Engineer: What is the target, and where does the binder sit?

Analyst: It is an ABM domain-containing protein, possibly just one domain of it. The binder, a nanobody, sits across helices, strands and neighbouring loops. The structures and outcomes here all come from computational prediction of the interface, not from measurement.

Engineer: Numbering runs sequentially along each chain, without an antibody scheme.

The target is: MSRVTFVSRMTVKEGREADFVRLCKQLTEKVHASEPDTLYYEFFRLREPRRYAVIESFASQEAEEAHMNSAALAELGPGIIDCLDGEYVREYLDPFEAP

The starting nanobody is: QVQLQESGGGLVAAGGSLRLSCAASGNTPFGILAGWYRQAPGKERELVASIILGFKTNYADSVKGRFTISRDNAKNTVYLAMASLKPEDTAVYYCAATDAVRGPFGGISESEFSYWGQGTQVTVSS

Backbone model:
Amino acid sequence: MSRVTFVSRMTVKEGREADFVRLCKQLTEKVHASEPDTLYYEFFRLREPRRYAVIESFASQEAEEAHMNSAALAELGPGIIDCLDGEYVREYLDPFEAP
Amino acid sequence: QVQLQESGGGLVAAGGSLRLSCAASGNTPFGILAGWYRQAPGKERELVASIILGFKTNYADSVKGRFTISRDNAKNTVYLAMASLKPEDTAVYYCAATDAVRGPFGGISESEFSYWGQGTQVTVSS
């Protein structure tokens, strides 16, 4: 099985950080409760103002796809996107033993 | 180096269906923004469908209810399922993607896509 890990870095609109954090916490709770093959799922504040990251790790590509198609993400994702402004960058992280 | 390759185009009768595929080589570019554009003869290229962050889909009004964009991350592929095809759907269809966007995430500009396929022809006969 092929593990998938990435970090996404994002910027939140001025005045929207409280909404963003609330929605991210709700999403994280649902992911932890319903996705046994999602190995890591946490949002973080970055040290720069209004900058945040999420680290996501899935046991397989199929697990990542299940998360992307999940009811939790469909419910909460749009509200999270609405809080975002500026650059959004995703970087995939491969284990040392990946081909 | 990311390369996108469309397939599945061709000639189909009005009312018919086609499924376009876009396979990516190299890094997986479909995680942030992927989309399908089309360009008919003598017209400007237009966004047909997009998928944002792997889950949020958007469609042009002219194709809503008939076309569906989807992603298969395991196959590193994005699809456009086209049903109830009409002669006005005749165009070259292009797959596009990017691995970074600038916000706001409101409207999607053609300039936000970093990678483009070569296009596949869809011809709908009346």

What touches what?

Analyst: The binder's CDR1 meets target Y88 and R90, its CDR2 lies against I81 and nearby residues, and its CDR3 pairs backbones with Y88. Substitutions are always in the binder, and the residues they touch are the target's.

Engineer: I52 in CDR2 has no consistent contact. If we introduce I52F, should we expect improvement?

Analyst: Yes, improvement is predicted, and this becomes the current lead. F52 reaches I81, L84 and Y88, probably covering a hydrophobic patch that isoleucine is too short for. Binder P29 also gains contact with Y92.

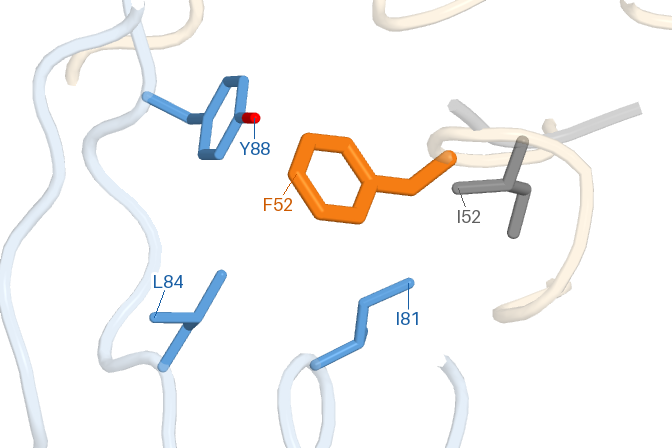
I52F beside target I81, L84 and Y88, with the old side chain gray, the new one orange and target residues blue. Here and below, any dashes link polar atoms that lie close in one sampled model; the text goes by what most predictions agree on, which may be fewer bonds.

Engineer: I32 in CDR1 rests against Y88 and R90, and A100 in CDR3 against V89. Does I32L with A100R leave predicted affinity intact?

Analyst: Yes, it is about the same, so neither is kept. Both new residues retain the old partners, and the arginine finds no salt bridge, which may explain the lack of gain.

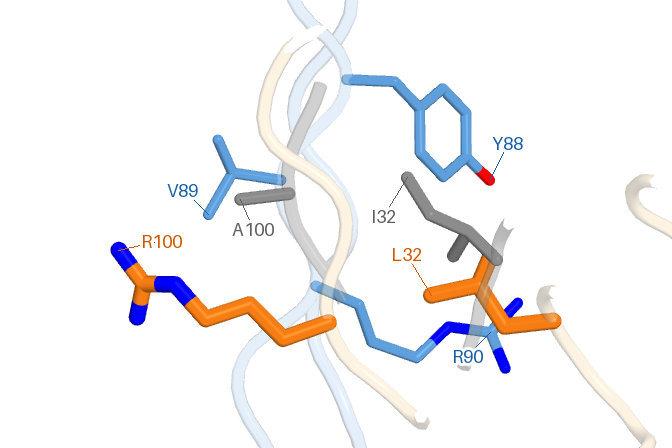
I32L and A100R with target Y88, V89 and R90.

Engineer: P29 in CDR1 touches Y92. If we swap in P29R, does the binder hold on differently?

Analyst: Yes, it is predicted to hold better, and the current lead now carries F52 and R29. The arginine keeps Y92, reaches V4 and forms a salt bridge with E64. Its length and positive charge seem to suit this acidic spot.

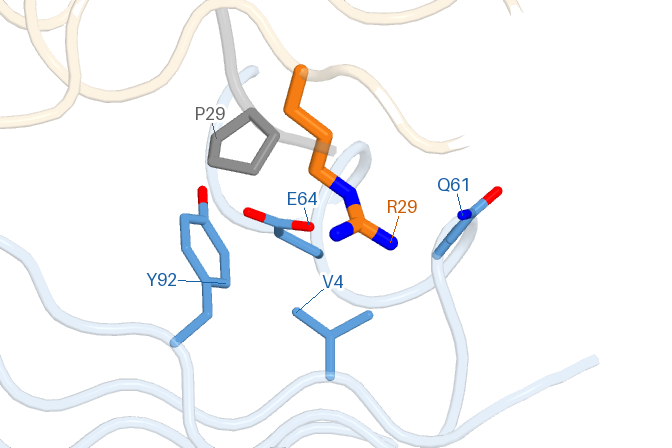
P29R with target V4, Q61, E64 and Y92.

Engineer: R29 has those contacts, while nearby G31 only grazes R90 and Y92. Should we expect R29L with G31S to help?

Analyst: No, expect a decline. S31 settles against R90, but L29 merely brushes E64 and loses V4 and Y92. The missing salt bridge is a plausible cause, though the serine may contribute.

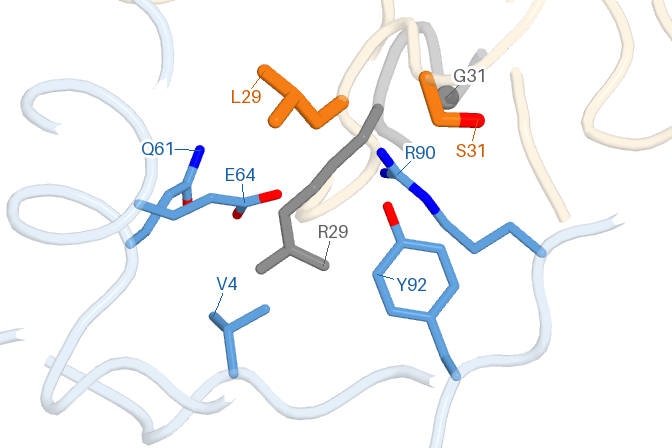
R29L and G31S with target V4, E64, R90 and Y92.

Engineer: F55 in CDR2 covers L73, A74, P78 and I81. Does predicted affinity survive F55V?

Analyst: Yes, it is essentially unchanged, and the current lead stays. V55 touches only I81, and binder K56 loses its contact there. The ring's broad coverage appears dispensable.

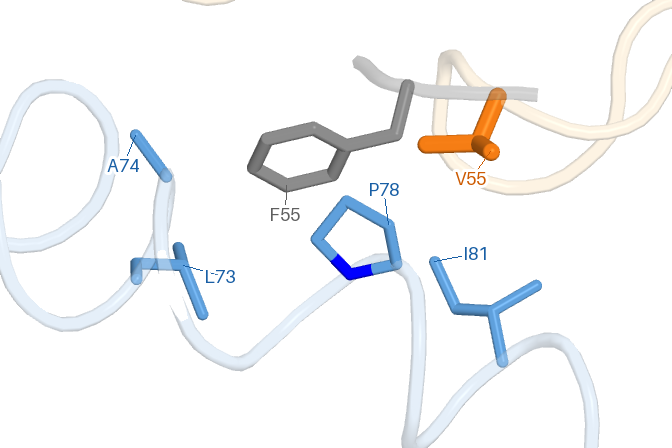
F55V with target L73, A74, P78 and I81.

Engineer: In CDR3, A100 touches V89, and F105 lies against D85 and G86. Does A100Y with F105K change the hold?

Analyst: Yes, the modelled hold weakens. Y100 keeps V89 and hydrogen-bonds to E87. K105 makes a backbone hydrogen bond to D85 but sits near target K13. Repulsion between the lysines may outweigh the new bonds, although the tyrosine could also be responsible.

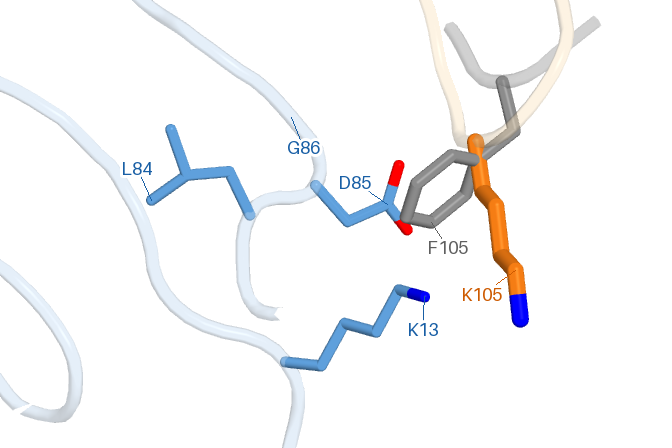
F105K with target K13, L84, D85 and G86.

Engineer: D99 in CDR3 pairs its backbone with R90 and touches Y92. Should D99E improve things?

Analyst: No, a decline is predicted. E99 keeps the same charge, backbone bond and Y92 contact, so the contacts don't explain the loss.

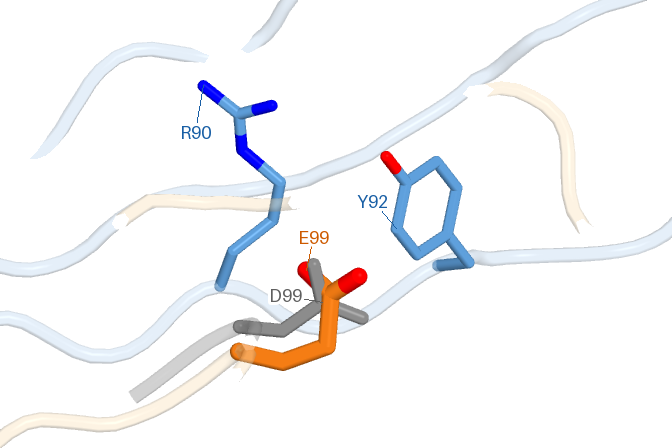
D99E with target R90 and Y92.

Engineer: L53 in CDR2 nestles against I81 and Y88. Does L53K preserve predicted affinity?

Analyst: No, it drops sharply, and no reliable binding arrangement emerges. The likely problem is putting a charged group against a hydrophobic surface, where shedding its water is costly.

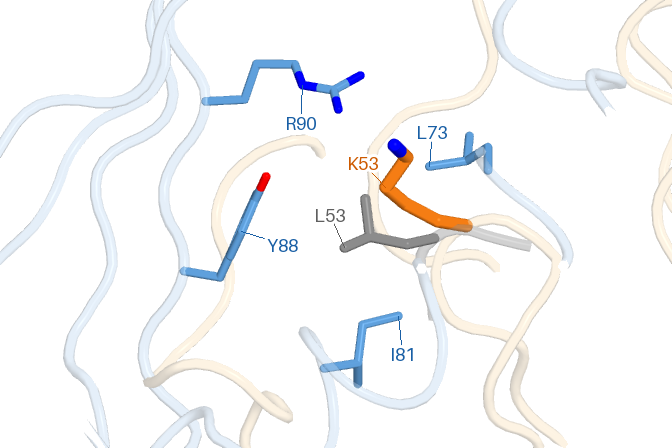
L53K laid onto the earlier design's pose, with target L73, I81, Y88 and R90.

Engineer: F105 contacts D85 and G86. Does the F105Y variant hold on any differently?

Analyst: Not really; the prediction is much as before, so we keep the current lead. Y105 adds contact with L84 and a hydrogen bond to the G86 backbone. That bond may only repay the cost of taking the hydroxyl out of water.

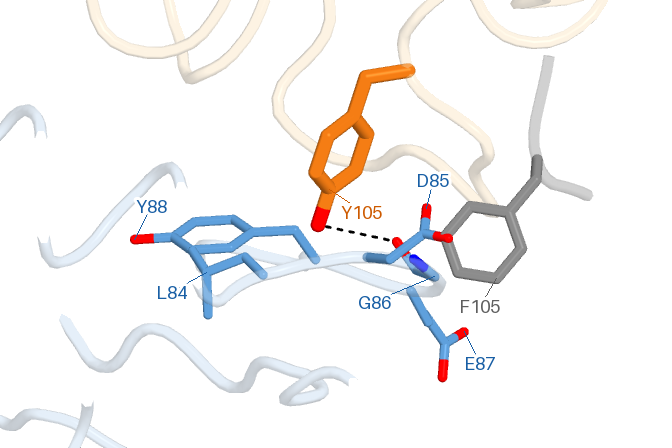
F105Y with target L84, D85, G86, E87 and Y88, the old binder laid onto the new pose.

Engineer: R29 bridges to E64 and touches V4 and Y92, while F52 meets I81 and Y88. Should we expect a gain from R29F with F52K?

Analyst: No, expect a steep decline. The binder cannot be placed with confidence. One substitution removes the salt bridge partner and the other brings charge to the hydrophobic patch, so either or both could be responsible.

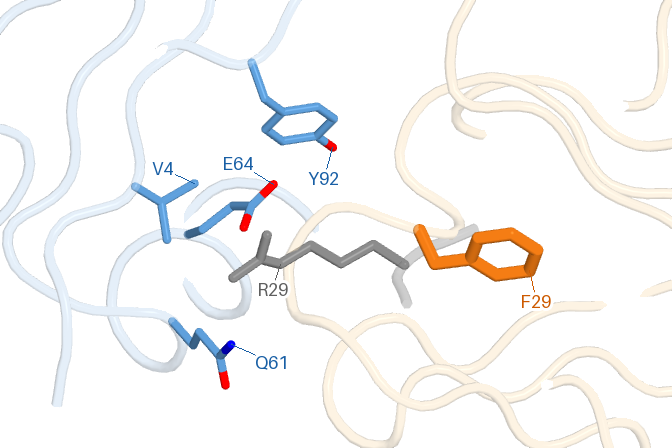
R29F laid onto the earlier design's pose, with target V4, Q61, E64 and Y92.

Engineer: Back at L53, against I81 and Y88, does L53N leave predicted affinity intact?

Analyst: No, it falls a long way, again without a dependable pose. Asparagine is neutral and near leucine in size, which suggests that polarity is harmful here even without charge.

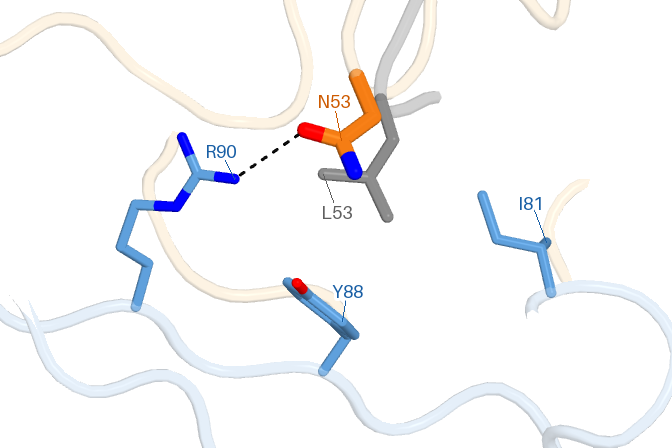
L53N with target I81, Y88 and R90.

Engineer: G31 skims R90 and Y92, and G103 in CDR3 skims G86. Does G31P with G103A alter the hold?

Analyst: Yes, it is predicted to loosen. A103 touches D85 and pairs backbones with G86, but P31 has no lasting contact. Elsewhere in the binder, F105 gains I81, while L53 loses Y88, F55 loses A74 and K56 loses I81. Replacing flexible glycines may shift the loops, though we cannot tell which substitution matters.

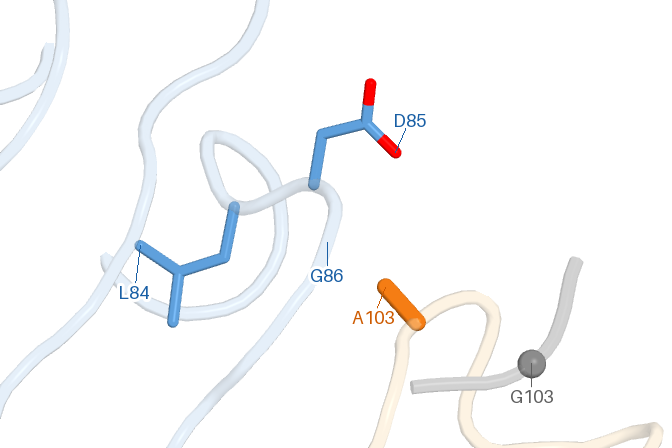
G103A with target L84, D85 and G86, the old binder laid onto the new pose.

Engineer: F52 meets I81 and Y88, and F55 spans L73, A74, P78 and I81. Would F52L with F55V be an improvement?

Analyst: No, a decline is expected. V55 keeps P78 and I81, while L52 hardly reaches I81. Since F55V alone makes little difference, losing the ring at 52 is the likelier cause.

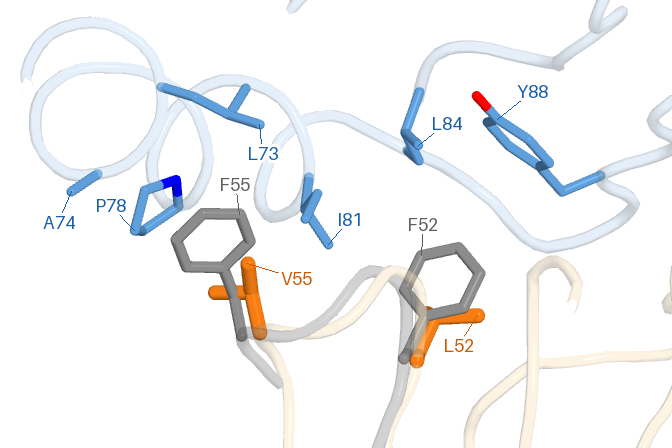
F52L and F55V with target L73, A74, P78, I81, L84 and Y88.

Engineer: A100 sits against V89. Is predicted affinity maintained with A100G?

Analyst: No, it drops heavily. G100 loses V89 and only brushes Y88. Binder L53 also loses I81, and framework N73 loses M68. A side chain here may both cover V89 and steady CDR3 between the backbone-pairing residues D99 and V101.

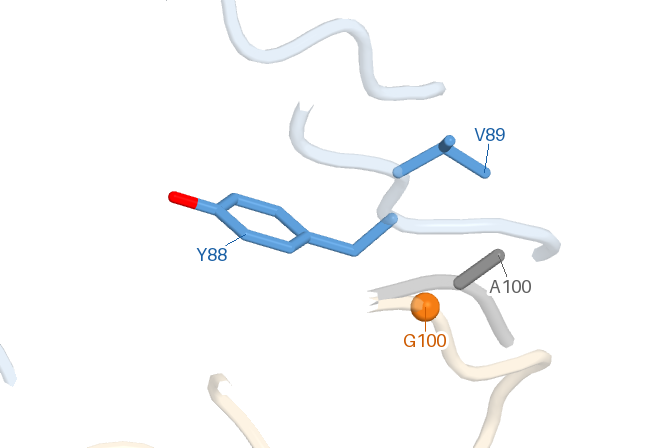
A100G with target Y88 and V89.

Engineer: F52 rests on I81 and Y88. If we revert it with F52I, does the hold change?

Analyst: Yes, it weakens in the prediction. I52 scarcely touches I81, and binder R29 loses Y92. This supports the idea that the position needs the ring's reach as well as hydrophobicity.

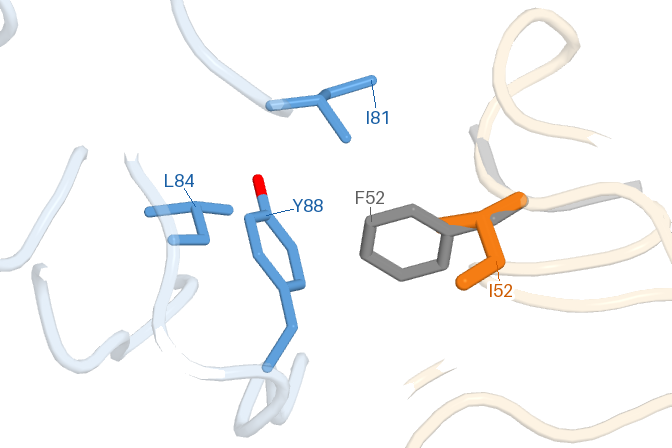
F52I with target I81, L84 and Y88.

Engineer: With L53 touching I81 and Y88, should we expect L53Q to improve the binder?

Analyst: No, expect a large decline. Q53 keeps both neighbours and even hydrogen-bonds to R90. As with lysine and asparagine, a polar group seems a poor replacement for leucine on this patch, and the new bond does not compensate.

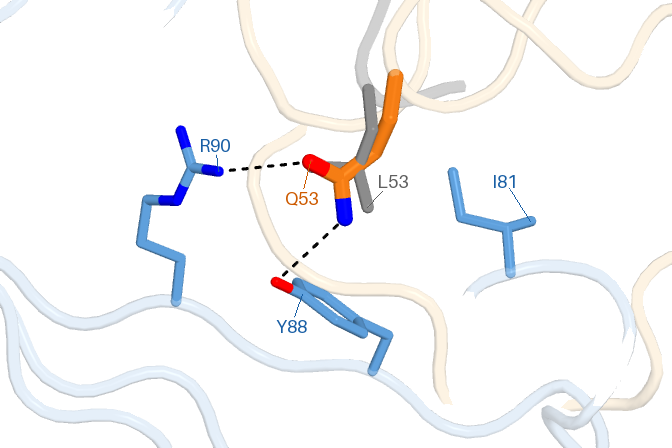
L53Q with target I81, Y88 and R90.

Engineer: A100 touches V89, and V101 pairs its backbone with Y88. Does A100W with V101W leave predicted affinity intact?

Analyst: No, it falls steeply. Both interactions persist, and binder R102 gains E87, so the contacts give no explanation. Adjacent tryptophans might strain the loop, but neither is isolated.

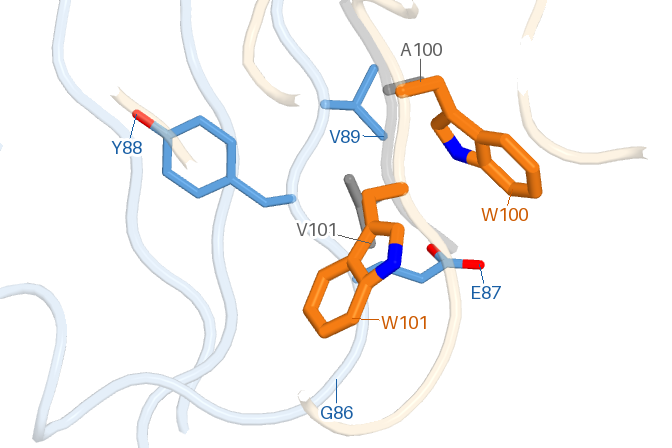
A100W and V101W with target G86, E87, Y88 and V89.

Engineer: F55 lies over L73, A74, P78 and I81. Does swapping in F55I change the hold?

Analyst: Yes, a better hold is predicted, and I55 joins the current lead. It fits against G77, P78 and I81, while binder F52 regains L84. Isoleucine may sit more snugly on this helix than the ring does, while filling more space than valine.

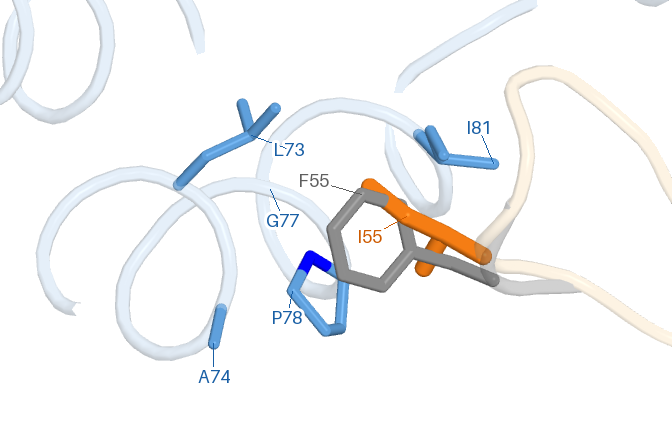
F55I with target L73, A74, G77, P78 and I81.

Engineer: F30 in CDR1 has no stable contact, and F105 now touches L84 and G86. Should we expect F30N with F105L to help?

Analyst: Yes, improvement is expected, and both enter the current lead. L105 rests against L84 and D85, with a backbone hydrogen bond to D85, though binder F52 loses L84. N30 still has no steady partner. Leucine may fit this target loop better, or asparagine may influence the shape of CDR1; the credit cannot be divided.

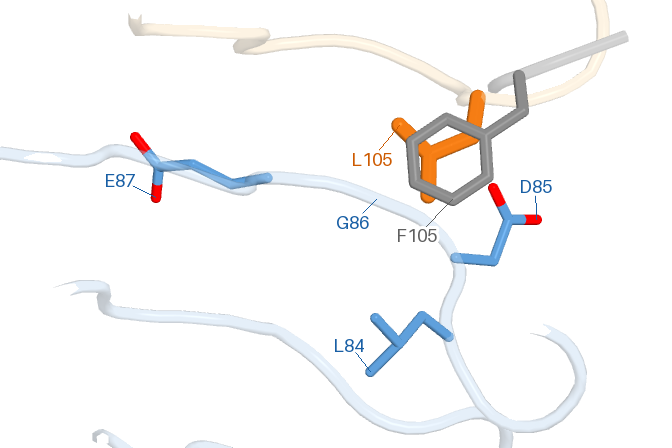
F105L with target L84, D85, G86 and E87.

Engineer: Which design is best overall?

Analyst: That one, carrying P29R, F30N, I52F, F55I and F105L. It is predicted to be far better than the start, with a confidently modelled interface.

Its sequence is: QVQLQESGGGLVAAGGSLRLSCAASGNTRNGILAGWYRQAPGKERELVASIFLGIKTNYADSVKGRFTISRDNAKNTVYLAMASLKPEDTAVYYCAATDAVRGPLGGISESEFSYWGQGTQVTVSS

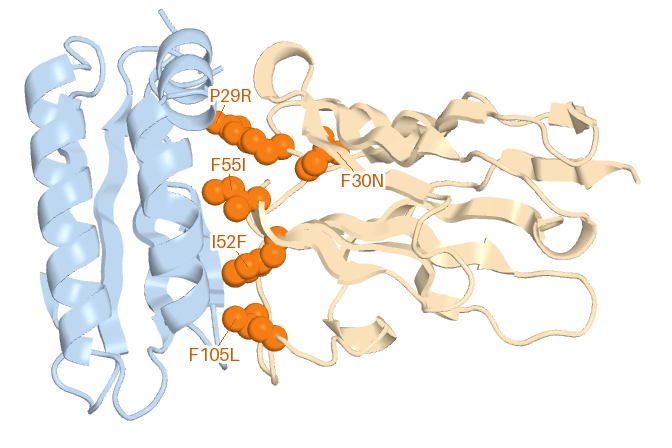
The final complex, with the target pale blue, the binder pale orange and side chains that differ from the start as orange spheres.

Engineer: So what does this target want from a binder?

Analyst: The predictions favor hydrophobic coverage of target I81 and Y88, with an aromatic ring at binder position 52, leucine at 53 and isoleucine at 55 against the adjoining helix. They also favor a long, positive side chain at 29 to pair with target E64.

In CDR3, the favored arrangement has D99 and V101 pairing backbones with target R90 and Y88, and alanine at 100 against V89. In the best design, binder R102 also forms a salt bridge with E87, and L105 lies against L84 and D85.

The predictions argue against polar or charged residues at 53, smaller aliphatic residues at 52, glutamate at 99 and glycine at 100. With less certainty, since these come from paired substitutions, they disfavor lysine near target K13, tryptophans at both 100 and 101, and replacing the glycines at 31 and 103 together. An added hydrogen bond is not by itself a reason to expect tighter binding here.